The starting design is a nanobody modelled against YhbY, a ribosome assembly RNA-binding protein from Chromatiales.

Target: MNLTARQRQYLRAEAHHLKPVVLLGQHGLTEAVLAEIEQALETHELIKVRVPGVERDEKREIIEAITAQTLSTLVQTVGHVAVLFRPRASYSDFNLPRPGNSPRQ

Starting nanobody: QVQLVESGGGLVQPGGSLRLSCVASGFTLSGFAVNWFRQAPGKEREFVAGVGASGDQIYYADSVKGRFTVSRDDAKNTVYLQMNSLKPEDTGVYYCKRWSTSLQKLLWGQGTQVTVSS

Predicted complex (target, then binder):
């Protein structure tokens, strides 16, 4: 899913006060962690995942693996936290701004 | 040792069709999403299509929607990319990609060449 700049801004605002619901541990991105992320995306659609404090390239690869494996979209990365979005196929609780509309509404 | 192997590429005229396969060995594809990427000479790899763990989540790049179909056959440990109505701009090396939990790395296949030319 490709997000416009306005849609990203809307989702960043919606995510601002959320706490990470999934934290990667010493074993990295395991099947169990992927299943946990999958469940969180289905439940909440917009989530924060904390990625271990590793070098920038490894962090990027882990985040890319998460989005690729869950078919989610990276909204932003703030330090060690990745903000992920995946709307439910049936319905979404988020009303993304249409192209050309301000997300402030 | 775990690996992904793409096959099914070749030379085809515009408007033709090809079916690519991505076969996993050393691990199972069941329960994991698999993504197809392509790379034209002098360009970066670009996303083409992805199929989720269950086969119900499918996403296509806009440039291939309506022409390409991704599918999986977990019993054969294989993901397919059916490419119809091929255009010269579809030319490139096609790769499949999946996360390896044991290696903690993204795995890429070696690629299969697709050339669309008169």
């Amino acid at each position: 899913m490709n997000l416009t700049a306005r849609q990203r801004q809307y989702l960043r605002a919606e995510a601002h006060h959320l706490k990470p619901v999934v934290l990667l541990g010493q074993h990295g991105l395991t099947e169990a962690v992927l299943a946990e992320i999958e469940q969180a995306l289905e439940t909440h659609e917009l989530i924060k995942v904390r990625v271990p404090g590793v070098e920038r390239d490894e962090k990027r690869e882990i985040i890319e693996a998460i989005t690729a494996q869950t078919l989610s979209t990276l909204v932003q990365t703030v330090g060690h936290v990745a903000v992920l979005f995946r709307p439910r196929a049936s319905y979404s609780d988020f009303n993304l701004p249409r192209p050309g509309n301000s997300p402030r509404q | 040792q775990v690996q992904l192997v793409e096959s099914g590429g070749g030379l085809v005229q515009p408007g033709g069709s090809l079916r690519l396969s991505c076969v996993a060995s050393g691990f199972t594809l069941s329960g994991f999403a698999v993504n197809w990427f392509r790379q034209a000479p002098g360009k970066e790899r670009e996303f083409v299509a992805g199929v989720g763990a269950s086969g119900d989540q499918i996403y296509y790049a806009d440039s291939v929607k309506g022409r390409f179909t991704v599918s999986r056959d977990d019993a054969k440990n294989t993901v397919y990319l059916q490419m119809n109505s091929l255009k010269p701009e579809d030319t490139g090396v096609y790769y499949c990609k999946r996360w390896s939990t044991s290696l903690q790395k993204l795995l890429w296949g070696q690629g299969t060449q697709v050339t669309v030319s008169s």

All structures and binding effects here are computed, and none is measured. Residues are numbered sequentially along each chain, not by an antibody scheme.

The nanobody's CDR3 lies across a target loop and helix. Its W99 and Q104 hydrogen-bond to the backbone of target L29, L106 rests on the helix, and K97 forms a salt bridge with target E64. In CDR1, A33 and N35 hydrogen-bond to target Q69 and A68, while Y59 in CDR2 reaches target M1. Each design mutates the best nanobody so far, the incumbent, and is compared with it.

## Design 1: across the CDRs

Would F32L/G52P/R98H/L106V make the binder better?

Result: Probably not; it looks far worse. In the incumbent, F32 lies against target E31, L34 and Q69, and L106 against target E61, E64 and A65. G52 and R98 only graze the target. The variant has no reliable pose, and no single mutation can be blamed.

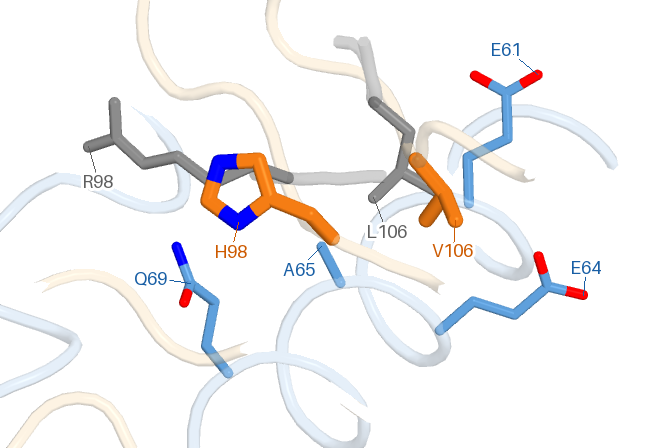
L106V and R98H near target E61, E64, A65 and Q69, with old side chains gray, new ones orange and target residues blue. Dashes in these pictures mark polar contacts in a single prediction; some don't hold up in repeat predictions, and the text doesn't count them.

## Design 2: position 32

Is the F32Y variant expected to bind more strongly?

Result: No, it is predicted to be weaker. Tyrosine adds a hydroxyl to the CDR1 ring beside target E31, L34 and Q69. Burying that polar group may be costly, but the pose is too uncertain to tell.

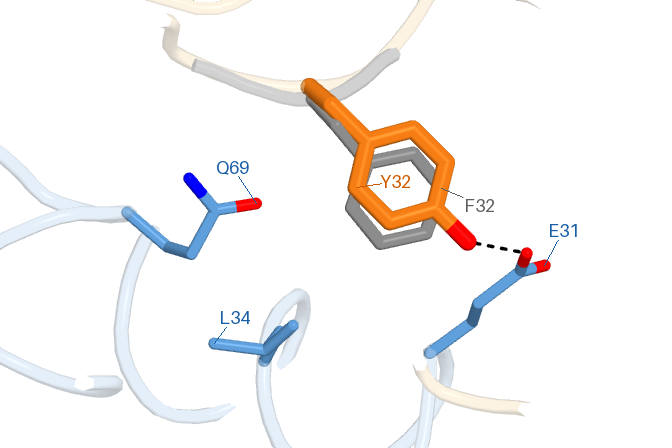
F32Y beside target E31, L34 and Q69.

## Design 3: position 101

Is T101F predicted to strengthen or weaken binding?

Result: To strengthen it, so this becomes the incumbent. In CDR3, threonine rests only on target T30, whereas phenylalanine covers target L29, T30, E31 and L34. The broad ring plausibly shields both leucines from water. The binder's A33 also gains contact with target L71, and W99 a backbone hydrogen bond to target Q69.

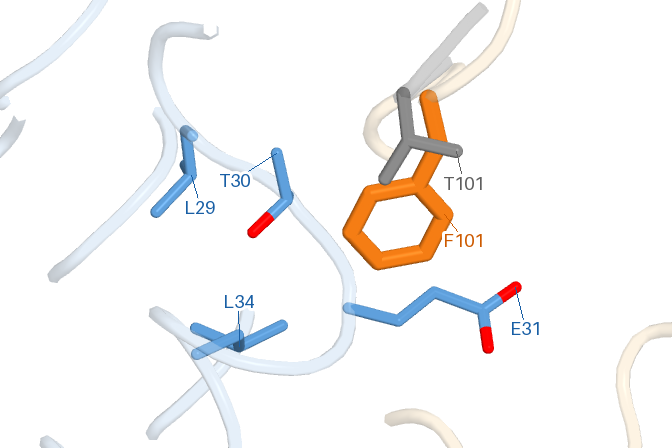
T101F with target L29, T30, E31 and L34.

## Design 4: proline at 101

Would F101P improve the binder?

Result: Probably not; it looks worse. Proline merely brushes target L29, T30 and E31, and the binder's new A33 and W99 contacts disappear. Its compact ring seems too short to cover this patch.

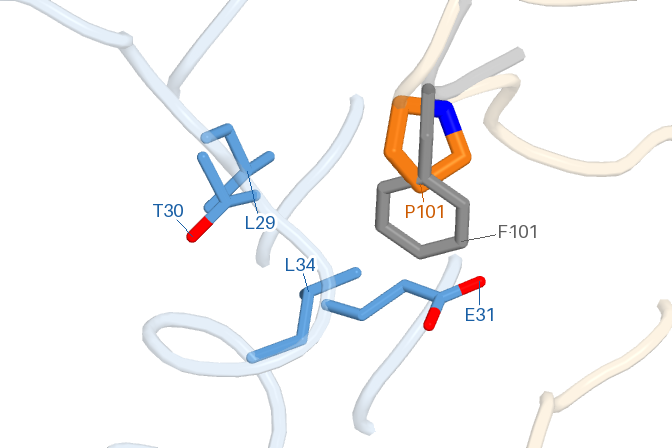
F101P with target L29, T30, E31 and L34.

## Design 5: aspartate at 101

Is the F101D variant likely to be a stronger binder?

Result: No, weaker binding is predicted. Aspartate gives up the ring's packing and puts a negative charge near target E31, which probably repels it. The same A33 and W99 contacts go, and small gains elsewhere do not compensate.

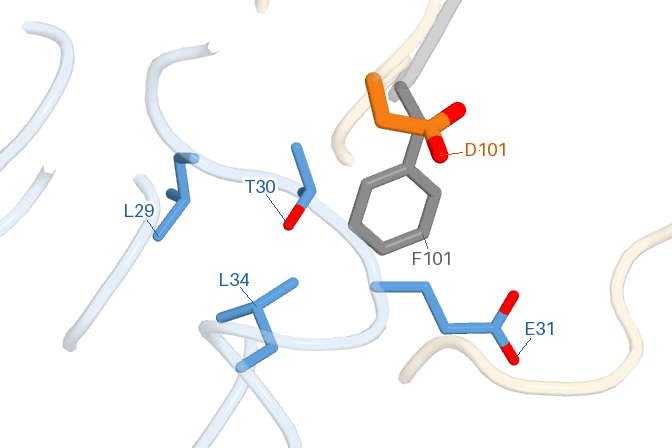
F101D with target L29, T30, E31 and L34.

## Design 6: CDR2 and CDR3

Is A53S/S54G/S100H/F101P predicted to strengthen or weaken binding?

Result: To weaken it. Binder positions 53, 54 and 100 make no lasting contact before or after, and P101 holds only target T30. Since F101P alone also fares worse, it is the likeliest cause.

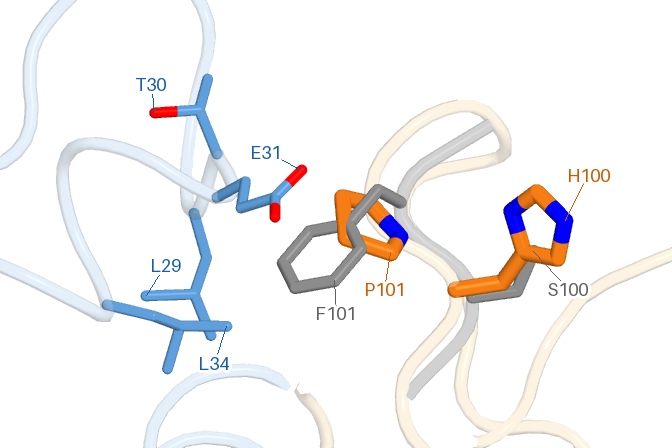
F101P and S100H near target L29, T30, E31 and L34.

## Design 7: CDR1 and CDR3

Would F32T/R98H/W99Y/K105L make the binder better?

Result: Probably not; it looks worse. T32 loses the packing on target E31 and L34. Tryptophan at 99 spans target L29, A65 and Q69 with two hydrogen bonds, while tyrosine keeps only its contact with A65. Binder positions 98 and 105 lose their faint contacts. Shrinking two aromatic side chains may explain the decline, though neither change is tested alone.

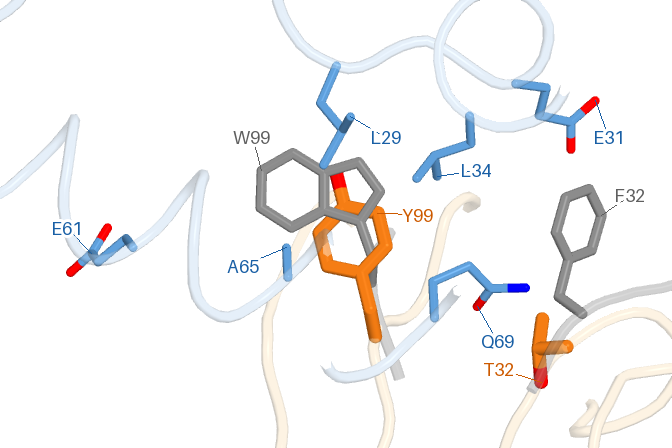
W99Y and F32T with target L29, E31, L34, E61, A65 and Q69.

## Design 8: position 105

Is the K105H variant expected to be a stronger binder?

Result: No, it is predicted to be much weaker. This CDR3 lysine only skims target E61, yet histidine leaves no dependable pose. Lost charge attraction may contribute, but so light a contact does not explain the size of the drop.

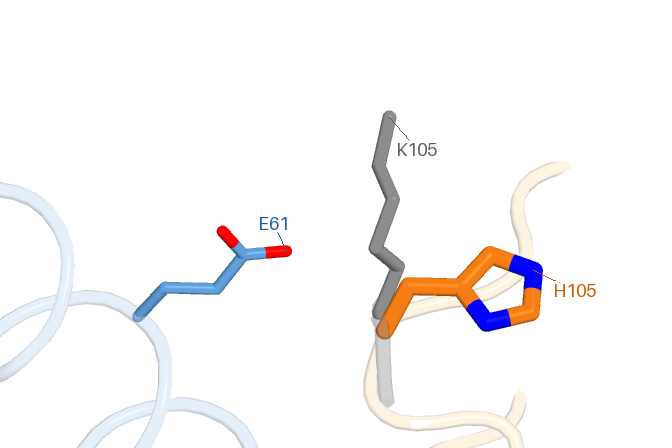
K105H, laid onto the incumbent's pose, near target E61.

## Design 9: position 57

Is Q57R predicted to strengthen or weaken binding?

Result: To strengthen it, and R57 joins F101 in the incumbent. The CDR2 glutamine hardly reaches target E38, L71 and R86. Arginine, longer and positive, forms a salt bridge with target E42 and lies against target R86. These gains apparently outweigh the repulsion between the two arginines.

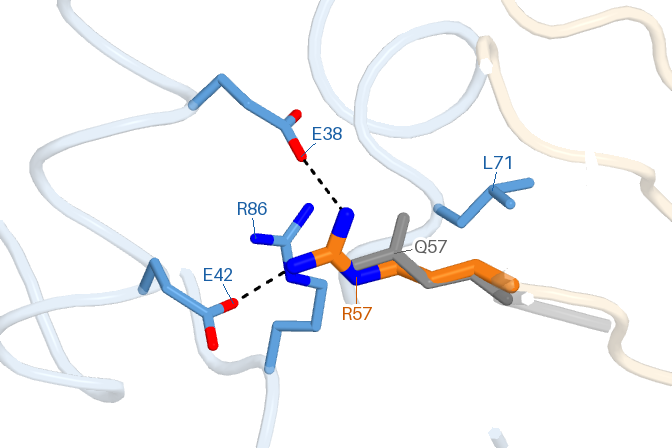
Q57R among target E38, E42, L71 and R86.

## Design 10: CDR1 and CDR2

Would N35T/G52V/R57K/Y59W improve the binder?

Result: Probably not; it looks far worse. T35 keeps the hydrogen bond to target A68, and K57 keeps the salt bridge but no longer packs against target R86. V52 joins position 59 on target L71, while the binder's A33 loses that contact. These modest shifts do not account for so large a fall.

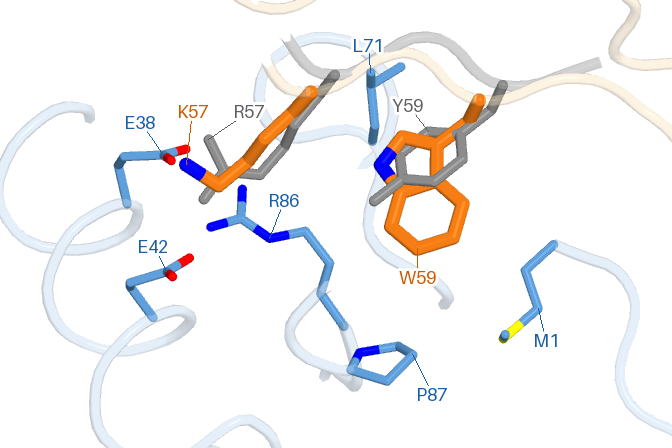
R57K and Y59W with target M1, E38, E42, L71, R86 and P87.

## Design 11: histidine at 101

Is the F101H variant likely to bind more strongly?

Result: No, it is predicted to be far weaker, and its placement is uncertain. Histidine is aromatic, but smaller and more polar than phenylalanine, which suggests that target L29 and L34 need more than just a ring.

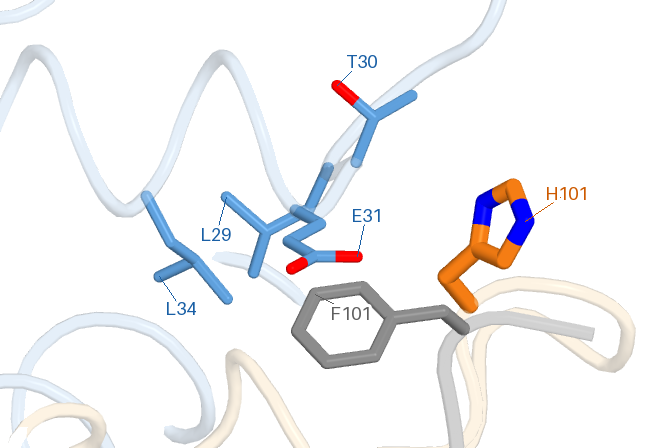
F101H with target L29, T30, E31 and L34.

## Design 12: position 52

Is G52S predicted to strengthen or weaken binding?

Result: To weaken it. Serine, like glycine, only grazes target L71, while the binder's F32 loses contact with target L34. A side chain here may nudge the neighbouring loops, but the contacts leave the cause open.

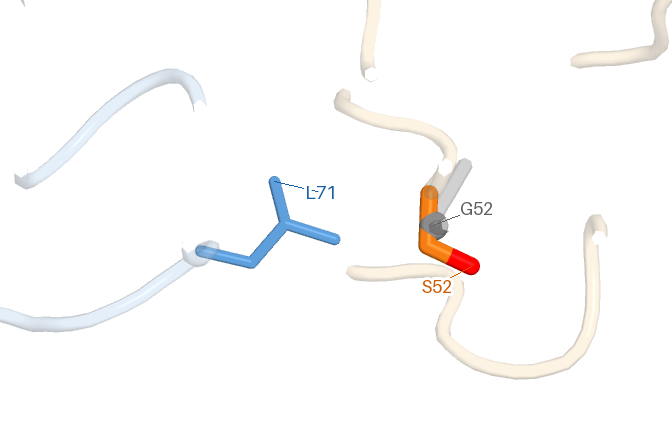
G52S beside target L71.

## Design 13: position 106

Would L106V make the binder better?

Result: Probably not; it looks far worse. Valine keeps the backbone hydrogen bond to target E61 but loses leucine's packing on target E61, E64 and A65, and the binder's K97 loses its salt bridge. Valine is probably too short to reach the helix, which may also have hurt design 1.

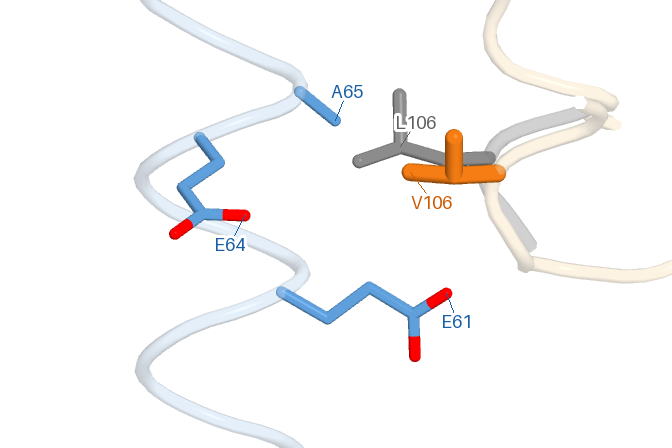
L106V with target E61, E64 and A65.

## Design 14: CDR2 and CDR3

Is the A53G/I58T/S100D/L106F variant expected to be a stronger binder?

Result: Yes, it is predicted to be stronger, and the incumbent takes all four mutations. F106 drops the backbone hydrogen bond but extends the packing to target A68. The other three positions make no steady contact, so the larger ring is a plausible contributor, though it is never tested alone. The binder's framework D62 gains a hydrogen bond to target N2, and F101 and Q104 broaden their contacts. K97's salt bridge is lost, so it appears dispensable.

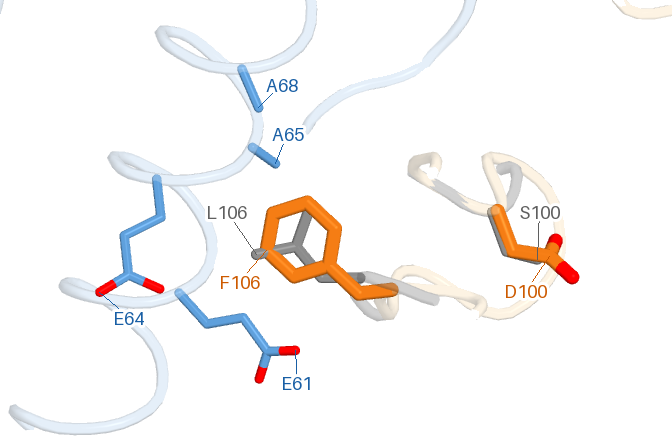
L106F and S100D near target E61, E64, A65 and A68.

## Design 15: position 104

Is Q104R predicted to strengthen or weaken binding?

Result: To weaken it greatly. The CDR3 glutamine nestles against target G28 and L29, hydrogen-bonding to the L29 backbone. Arginine bonds to target H27 instead, and the binder's W99 also loses its hold on L29. One new bond seems poor payment for two anchors on this loop.

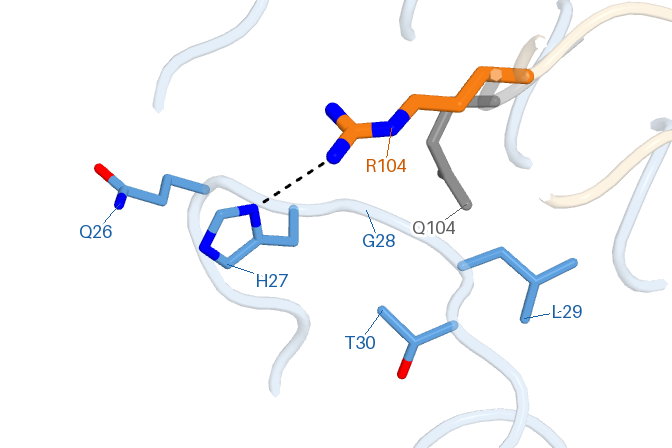
Q104R beside target Q26, H27, G28, L29 and T30.

## Design 16: methionine at 101

Would F101M improve the binder?

Result: Probably not; it looks far worse. Methionine keeps target T30 and L34 but lets go of L29, E31 and Q69, and the binder's F32 slips off target L34. A flexible nonpolar chain apparently cannot replace the flat ring.

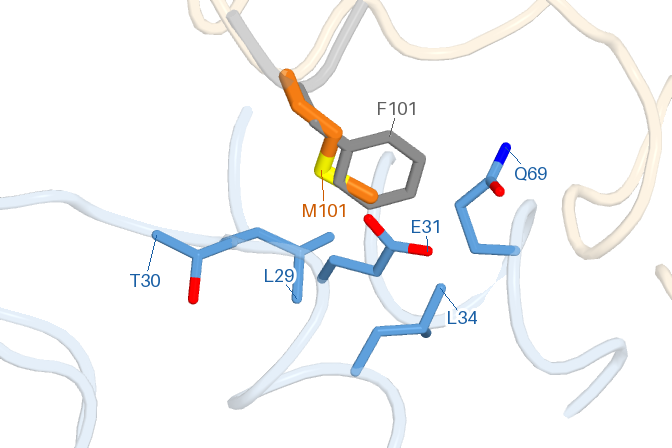
F101M with target L29, T30, E31, L34 and Q69.

## What the target wants

The best design overall is design 14, carrying A53G/Q57R/I58T/S100D/T101F/L106F. It has a confidently modelled interface and is predicted to bind far better than the start.

Final nanobody: QVQLVESGGGLVQPGGSLRLSCVASGFTLSGFAVNWFRQAPGKEREFVAGVGGSGDRTYYADSVKGRFTVSRDDAKNTVYLQMNSLKPEDTGVYYCKRWDFSLQKFLWGQGTQVTVSS

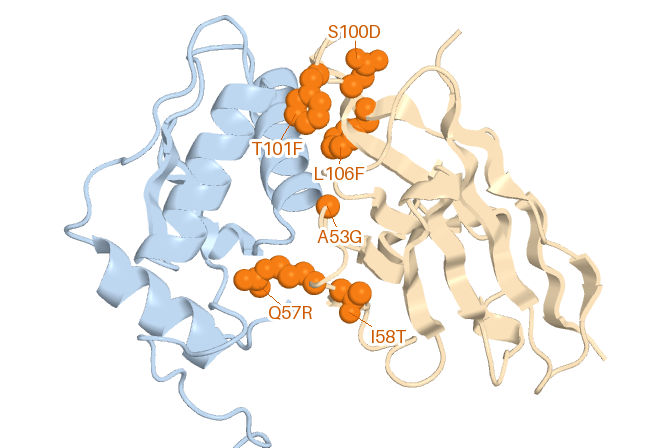
The final complex, with the target pale blue, the binder pale orange and side chains that differ from the start as orange spheres.

The predictions favor broad, nonpolar binder side chains: F32 and F101 around target L34, W99 bridging target L29 and A65, and leucine or phenylalanine at 106 along the helix from target E61 to A68. Around these, they favor R57 paired with target E42, Q104 and W99 bonded to the backbone of target L29, and A33 and N35 bonded to target Q69 and A68.

In the binder, they disfavor smaller, polar or flexible replacements for F101, a negative charge facing target E31, tyrosine at 32, valine at 106 and arginine at 104. They also favor keeping G52 and K105, a reminder that a residue can matter while making very little contact.